The antibody Fv covered a surface of strands and loops on a TfoX N-terminal domain-containing protein from Planctomycetota, where aromatic and methionine side chains lay among several arginines. All structures and outcomes reported here were computed with a structural model and, though plausible, have not been verified by experiment.

Target sequence: MPYDEQLASRVRGLLQRRRGITEKKMFGGIAFLHHGNMVVGVSRDRLMVRVGLDAYEEALQEENVREFDFTGRPMRGWVVVEEPGLVHFEAVKDWTDRAFKFVQTLPKT

Starting Fv: VH: QVQLVQSGAEVKKPGASVKVSCKGSGYTITNDYIHWVRQAPGQRLEWIGEIDTGDSKTKYNQKFKGRVTLTVDISASTAYMELSSLRSEDTAVYYCARQSFKTFFSLIDIWGQGTLVTVSS VL: DVVMTQSPLSLPVTPGEPASISCRSSQSLLQRIDMTLLNWYLQKPGQSPQLLIYGVSDRESGVPDRFSGSGSGTDFTLKISRVEAEDVGVYYCMQDLQAPITFGQGTKVEIK

The predicted pose of the binder on its target:
């Protein structure tokens, strides 16, 4: 199973009214981008969240949050929220809003 | 334009050491992974190792462990590879390469121009 | 080490014709988050490698859509639907699942 369709649908609903949002299906996941910058992604039952370097260490201290570790190489400024941290709609909304707020500060690509 | 610019070709005798530099141009090497890969004449690409420029932690191909040292100088935006106890079979083009992120993927996408190291008596 | 095996090693083609390159890994390249860590590079004559395809099937920016990647598990394919003169060079598959990073032997594509 490449990604949880229900989680992706909840993220889509949260982002659908914001300008500049695009989706990109990938092998094994789905990414949501704002003007070419990835905001969040869904892979299996996990949410990959771009919080930026300034918020990174604090975000890692939160429950059910871990490094986005790609083959032993942490992607600093990104966190993974595990499924227990995503059971409530308000948690998914909070993570999505935090990511979107950060990504809005980035130049368009 | 983001580029990696490497130092020039080197000719060395067996037993010597070589240090190849790799300078970021159009960006500052920081909080990145820099990889080193070589290609001997007519051979496949061979990964030497990587350095996390954020904390200087390294990972080496065991084939080179004990002979290779990867370092970074953040203030100069430059990564270095030093290979010691050179042998003739170390004759190759040496590349540095940057790891970047494409959505979910962390992958090697930007390569330096290569540095020819020739080891001969 | 994960062994990457390409075939053919030499592939002379007529311009405008399709080309297909096979890559096989000695073990599955599926990462624990269901991503497959197989990339394709092109090394044109006298140049450094350039990324073509990442994650089995995703094209790098600026790569023409005549290039496509497919496969799963241990078996992967790069296709060029219509070979052009600028496509000559050596094509490498690469795995990044575990250290050491390993490359296939290369497939030399040339115009006959």
């Amino acid at each position: 199973m490449p990604y949880d369709e229900q989680l992706a649908s909840r993220v889509r609903g949260l982002l659908q009214r914001r300008r500049g949002i695009t989706e990109k299906k990938m092998f094994g996941g789905i990414a949501f981008l704002h003007h070419g910058n990835m905001v969040v992604g869904v892979s299996r039952d996990r949410l990959m969240v771009r919080v930026g370097l300034d918020a990174y260490e604090e975000a890692l201290q939160e429950e059910n949050v871990r490094e986005f570790d790609f083959t032993g190489r942490p992607m600093r400024g990104w966190v993974v929220v595990e499924e227990p941290g995503l059971v409530h709609f308000e948690a998914v909304k909070d993570w999505t809003d935090r990511a979107f707020k950060f990504v809005q500060t980035l130049p368009k690509t | 334009q983001v580029q990696l610019v490497q130092s020039g070709a080197e000719v060395k005798k067996p037993g010597a050491s070589v240090k190849v530099s790799c300078k970021g141009s159009g960006y500052t090497i920081t909080n990145d992974y820099i990889h080193w890969v070589r290609q001997a004449p007519g051979q496949r690409l061979e990964w030497i190792g990587e350095i996390d420029t954020g904390d200087s932690k390294t990972k080496y191909n065991q084939k080179f462990k004990g002979r290779v040292t990867l370092t970074v100088d953040i203030s100069a935006s430059t990564a270095y590879m030093e290979l010691s106890s050179l042998r003739s079979e170390d004759t190759a083009v040496y590349y540095c390469a940057r790891q970047s992120f494409k959505t979910f993927f962390s992958l090697i996408d930007i390569w330096g121009q290569g540095t020819l190291v020739t080891v001969s008596s | 080490d994960v062994v990457m095996t390409q075939s053919p090693l030499s592939l002379p083609v007529t311009p405008g014709e399709p080309a297909s390159i096979s890559c096989r890994s000695s073990q599955s390249l599926l990462q624990r988050i269901d991503m497959t860590l197989l990339n394709w590079y092109l090394q044109k004559p006298g140049q450094s490698p350039q990324l073509l395809i990442y994650g089995v099937s995703d094209r790098e920016s600026g790569v023409p859509d005549r290039f496509s990647g497919s496969g799963s598990g241990t078996d992967f394919t790069l296709k060029i639907s219509r070979v052009e003169a600028e496509d000559v060079g050596v094509y490498y598959c690469m795995q990044d699942l575990q250290a050491p990073i390993t490359f296939g032997q290369g497939t030399k594509v040339e115009i006959k």

Binder residues carry the prefix H: (heavy chain) or L: (light chain), and target residues have none. Numbering is sequential along each chain.

## Variant 1: H:K102I and L:Q31N

H:K102 in CDR-H3 had no stable partner, and L:Q31 in CDR-L1 only grazed T71. Predicted affinity rose over the start, making this variant the current lead. The pose shifted, the H:I102 backbone hydrogen-bonded to R50, and L:N31 bonded to the F70 backbone. Removing a positive charge near arginines and shortening the amide may both have helped.

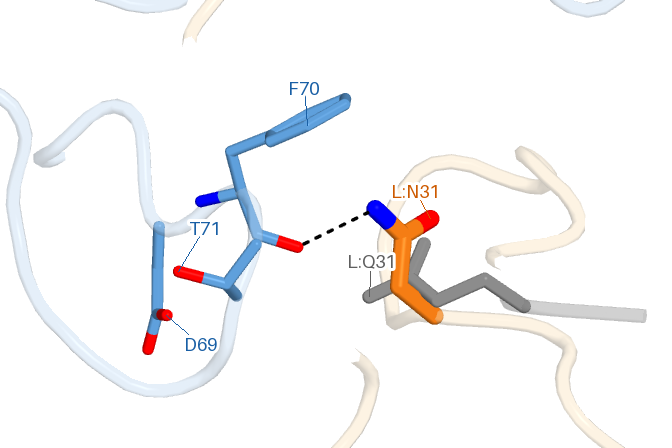
L:Q31N beside D69, F70 and T71, with the old side chain gray, the new one orange and target residues blue. Throughout, dashed lines are the polar contacts of just the one model drawn; the discussion ignores those that don't recur across predictions.

## Variant 2: H:I102T, H:T103I and H:F105P

The backbones of H:I102 and H:T103 bonded to R50 and M38 respectively, while H:F105 lay against M26, F27, M38 and F68. The modelled interaction became much stronger, and all three changes were kept. H:T102 added a backbone bond to W78, H:I103 brushed R50 and M75, and H:P105 retained M26 and F27. Neighbouring H:F104 gained F27, M38 and F68, suggesting that the reshaped loop seated this ring better.

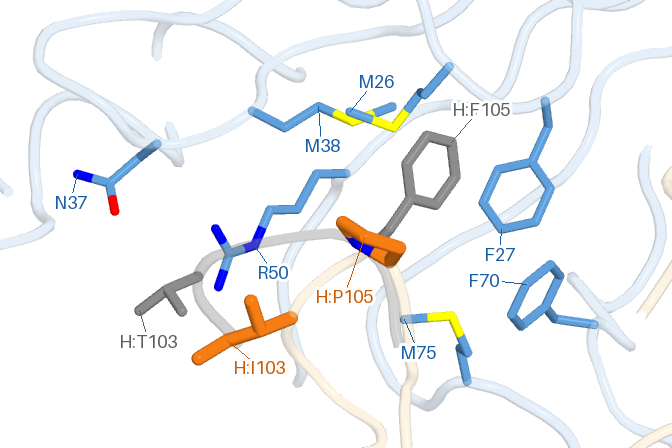
H:F105P and H:T103I with M26, F27, M38, R50 and M75.

## Variant 3: L:R32E and L:I33T

L:R32 formed a salt bridge with D69, and L:I33 rested on R46 and F68. The variant scored below the current lead. L:E32 paired with R66 instead, while L:T33 kept F68 but lost R46. The new salt bridge may not have repaid the lost pairing and packing.

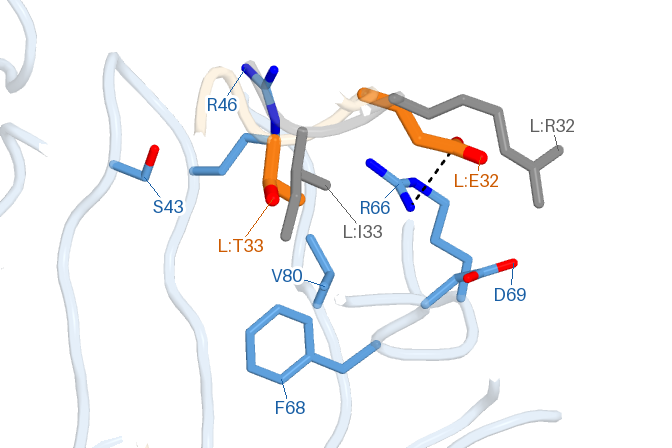
L:I33T and L:R32E near R46, R66, F68 and D69.

## Variant 4: H:Q99E, H:P105L and H:S106V

In CDR-H3, H:Q99 hydrogen-bonded to T71, H:P105 touched M26 and F27, and H:S106 touched F70 and M75. Predicted affinity fell sharply. The complex could not be modelled reliably, so no contacts were available to explain the loss.

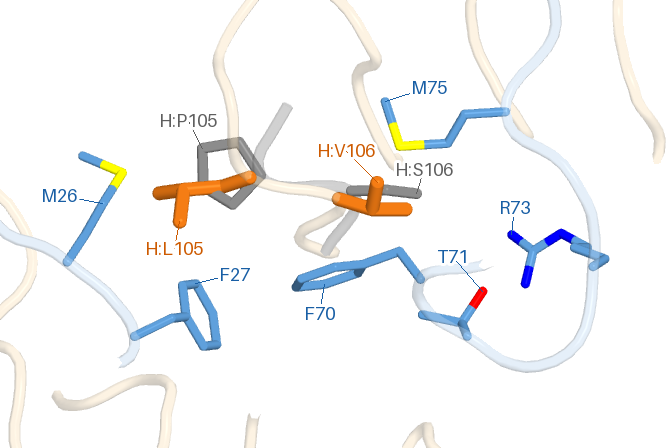
H:S106V and H:P105L with M26, F27, F70 and M75.

## Variant 5: H:F101P, H:T102L and L:D34G

H:F101 leaned on R76, the H:T102 backbone bonded to R50 and W78, and L:D34 paired with R44 and R46. The predicted effect was roughly neutral, and the current lead stayed. H:P101 made a backbone bond with R76 and H:L102 reached L53, gains possibly offset by the salt bridges that glycine could not form.

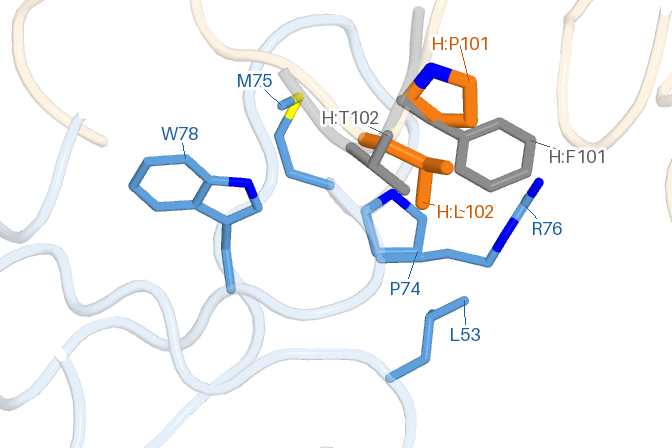
H:T102L and H:F101P near L53, R76 and W78.

## Variant 6: H:I103L and L:N31L

H:I103 had only marginal contact with R50 and M75, whereas L:N31 bonded to the F70 backbone. This pair greatly underperformed the current lead in silico. H:L103 remained peripheral, L:L31 had no lasting contact, and H:F104 lost F27. The missing hydrogen bond probably contributed, although altered branching at H:103 could also have disturbed CDR-H3.

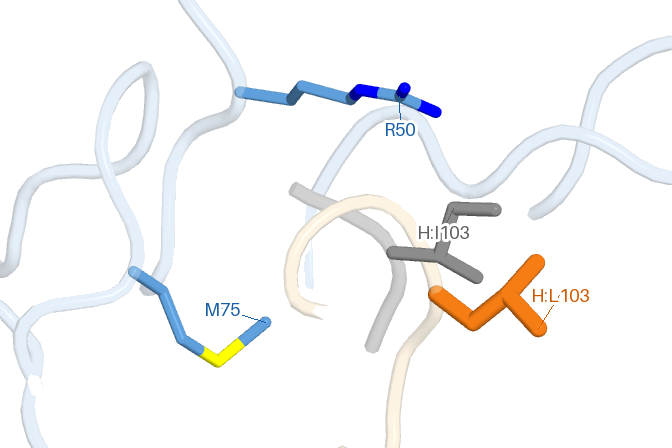
H:I103L beside R50 and M75.

## Variant 7: L:N31L and L:L97I

The same replacement of L:N31, the partner of the F70 backbone, was combined with a change at L:L97, which skimmed T71 and G72 from CDR-L3. The predicted effect was negative. L:I97 hardly touched T71, and L:L31 now rested against F70, while H:F104 lost F27 and F70. Both leucine variants thus pointed to a preference for hydrogen bonding at L:31, though neither isolated it.

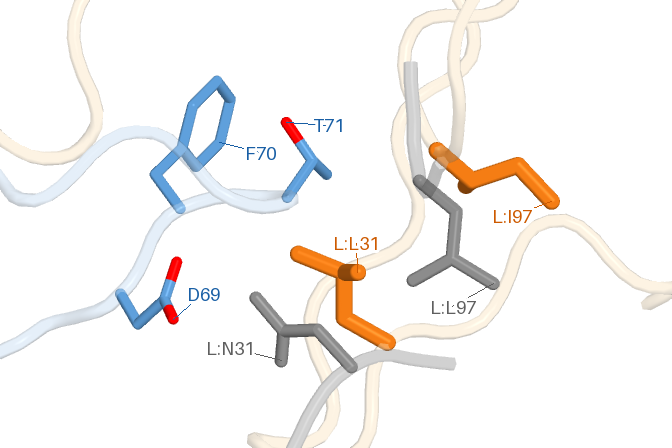
L:N31L and L:L97I with D69, F70 and T71.

## Variant 8: L:R32D and L:D58Y

L:R32 paired with D69, while L:D58 in CDR-L2 touched M26 and bonded to the F27 backbone. The variant scored about level with the current lead and was not adopted. L:D32 paired with R66, and L:Y58 preserved the old contacts while adding packing on F27. The exchanged interactions were apparently of similar overall value.

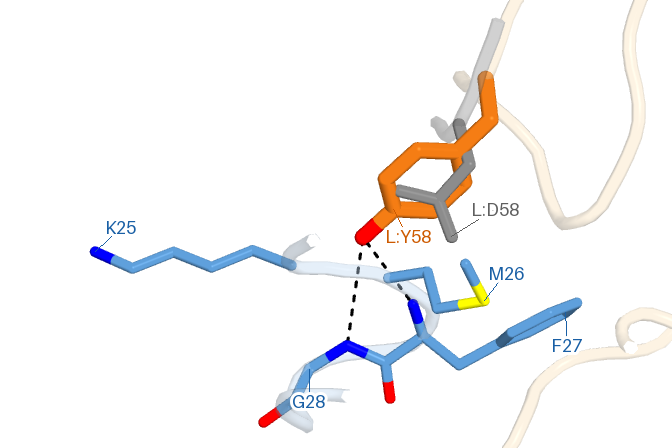
L:D58Y near M26 and F27.

## Variant 9: H:P105A

H:P105 sat against M26 and F27. With this change alone, the modelled interaction became much weaker. Alanine made no persistent contact, and the H:T102 backbone lost R50. Proline probably supplied both a compact nonpolar surface and a backbone constraint that organized the loop.

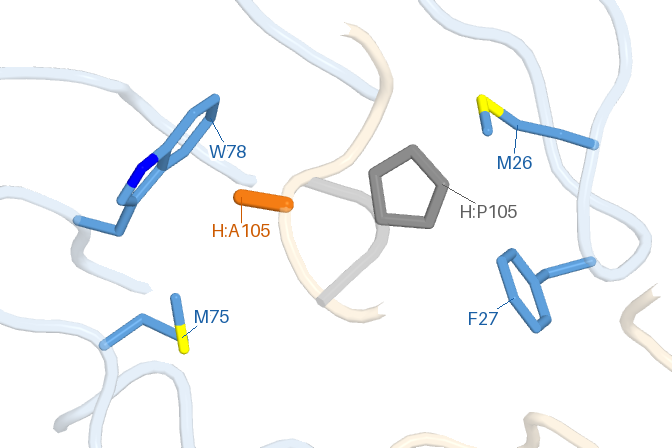
H:P105A with M26, F27, M75 and W78.

## Variant 10: L:M35D

L:M35 in CDR-L1 lay against F27 and F70. Its replacement lowered predicted affinity. Aspartate still touched both rings, but H:S106 lost F70 and H:D55 lost its salt bridge to R76. Holding a carboxylate against aromatic side chains likely carried a desolvation cost.

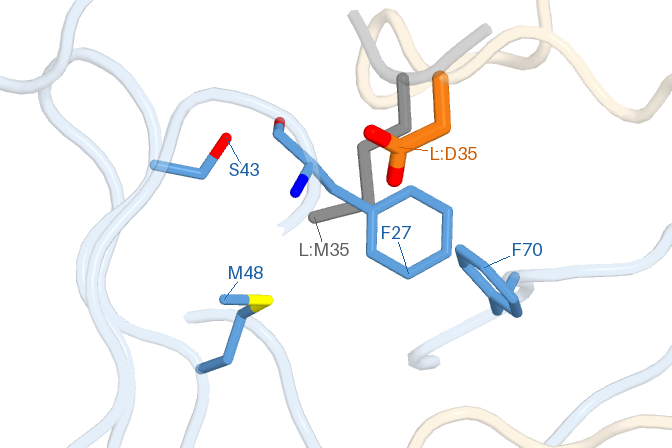
L:M35D near F27 and F70.

## Variant 11: L:I33M, L:G55W and L:I101E

L:I33 contacted S43, R46 and F68, while L:G55 and L:I101 scarcely reached F27 and R73 respectively. The combination scored below the current lead. L:M33 added M48 and V80, L:W55 met F27 and F70, and L:E101 formed a salt bridge with R73. However, H:P105 lost M26 and H:D55 lost R76, so the additions may have displaced more useful interactions.

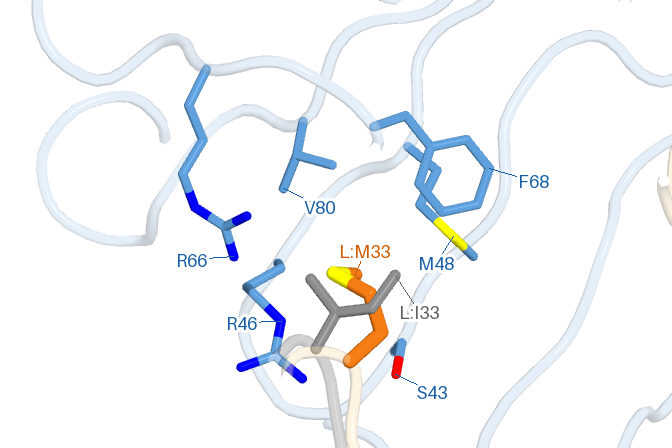
L:I33M with R46, M48, F68 and V80.

## Variant 12: H:T102I

H:T102 bonded to R50 and W78 through its backbone. Restoring isoleucine raised predicted affinity, and the variant became the current lead. The contacts were unchanged and did not explain the gain. The result implied that variant 2 had benefited from its other changes rather than from threonine.

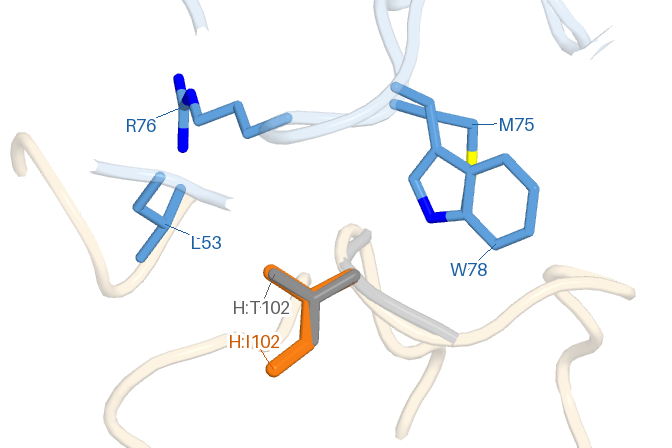
H:T102I beside L53, R76 and W78.

## Variant 13: H:H35Q and H:I102L

H:H35 in CDR-H1 lightly touched R73, and H:I102 made the backbone bonds to R50 and W78. The modelled interaction weakened. H:Q35 stayed marginal, while H:L102 kept both bonds and added L53. Since the contacts showed no loss, the cause remained unclear.

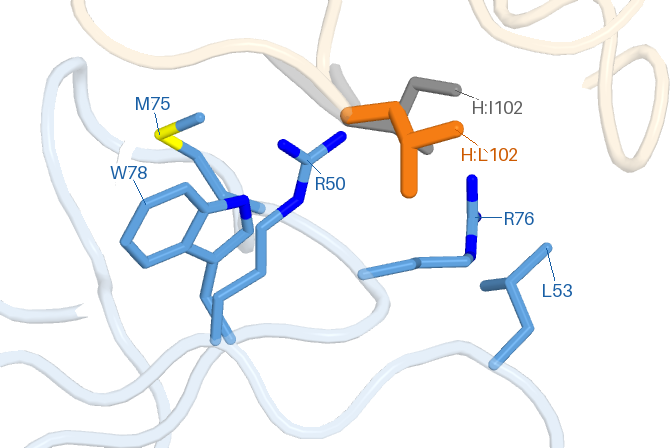
H:I102L with R50, L53 and W78.

## Variant 14: H:D55G

H:D55 in CDR-H2 formed a salt bridge with R76. Removing its side chain had a negative predicted effect. Glycine barely reached R76, and the backbone bonds from H:F101 to R76 and H:I102 to W78 disappeared. The aspartate may have helped hold this target segment against CDR-H3.

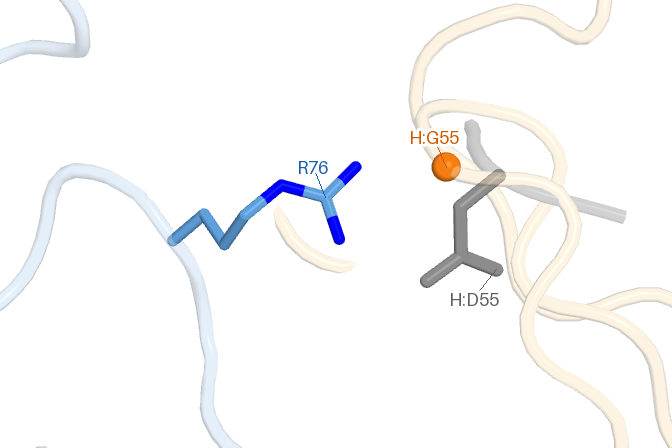
H:D55G beside R76.

## Variant 15: H:F104Y, L:N31G and L:D96S

H:F104 nestled among M26, F27, M38, F68, F70, M75 and W78. L:N31 bonded to the F70 backbone, and L:D96 touched T71 and paired with R73. Predicted affinity dropped steeply. H:Y104 retained only M26, and both light-chain polar interactions vanished. The hydrophobic cluster may have tolerated a hydroxyl poorly, but the three effects could not be separated.

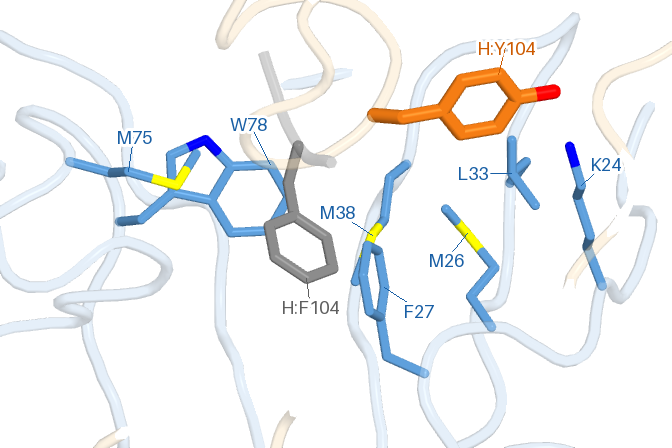
H:F104Y with M26, F27, M38, M75 and W78.

## Variant 16: H:F101A and L:I101W

H:F101 both packed against R76 and bonded to its backbone, while L:I101 in CDR-L3 just grazed R73. The variant outperformed the current lead in silico and replaced it. H:A101 kept the backbone bond, L:W101 settled against T71, and H:Q99 gained a hydrogen bond to T71. The phenyl ring thus seemed dispensable, and closer engagement of T71 plausibly helped.

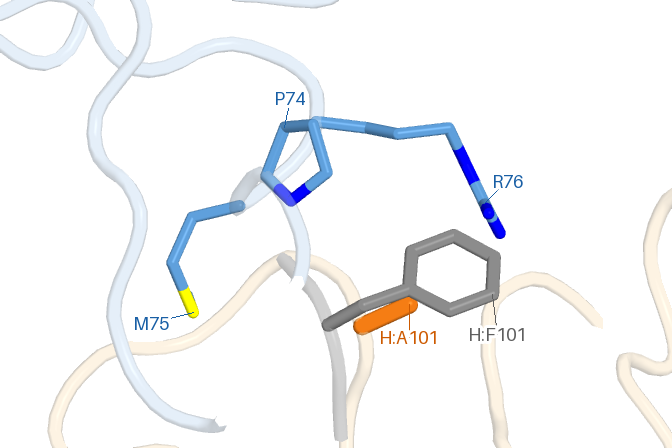
H:F101A near P74, M75 and R76.

## The resulting design

Variant 16 was the best overall and scored far above the start. It carried H:F101A, H:K102I, H:T103I, H:F105P, L:Q31N and L:I101W.

Final Fv: VH: QVQLVQSGAEVKKPGASVKVSCKGSGYTITNDYIHWVRQAPGQRLEWIGEIDTGDSKTKYNQKFKGRVTLTVDISASTAYMELSSLRSEDTAVYYCARQSAIIFPSLIDIWGQGTLVTVSS VL: DVVMTQSPLSLPVTPGEPASISCRSSQSLLNRIDMTLLNWYLQKPGQSPQLLIYGVSDRESGVPDRFSGSGSGTDFTLKISRVEAEDVGVYYCMQDLQAPWTFGQGTKVEIK

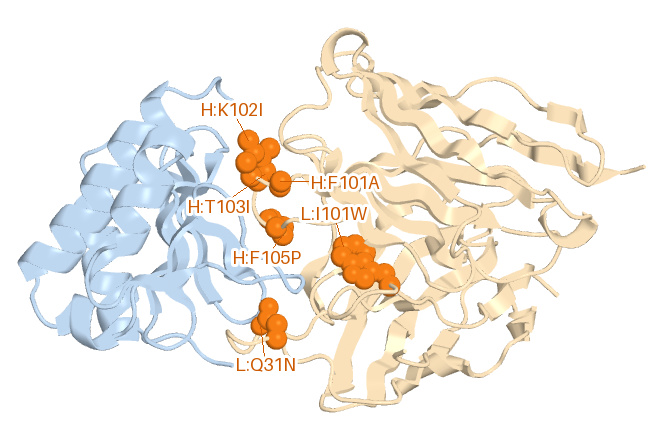
The final complex, with the target pale blue, the binder pale orange and side chains that differ from the start as orange spheres.

The predictions favored a nonpolar centre over the target's aromatic and methionine cluster: phenylalanine at H:104, proline at H:105 and methionine at L:35. Beside it, H:101 and H:102 hydrogen-bonded through their backbones, with alanine sufficient at the first and isoleucine preferred to threonine at the second. Around this centre, they favored a short amide at L:31 for the F70 backbone, H:Q99 and L:W101 against T71, and acidic residues facing arginines: H:E50 for R73, H:D52 and H:D55 near R76, and L:D34 for R44 and R46.

The changes most clearly disfavored, each tested alone, were alanine at H:105, aspartate at L:35 and glycine at H:55. Tyrosine at H:104 and leucine at L:31 were disfavored in combination with other changes. Extra contacts did not reliably raise predicted affinity, particularly when existing CDR-H3 packing was lost.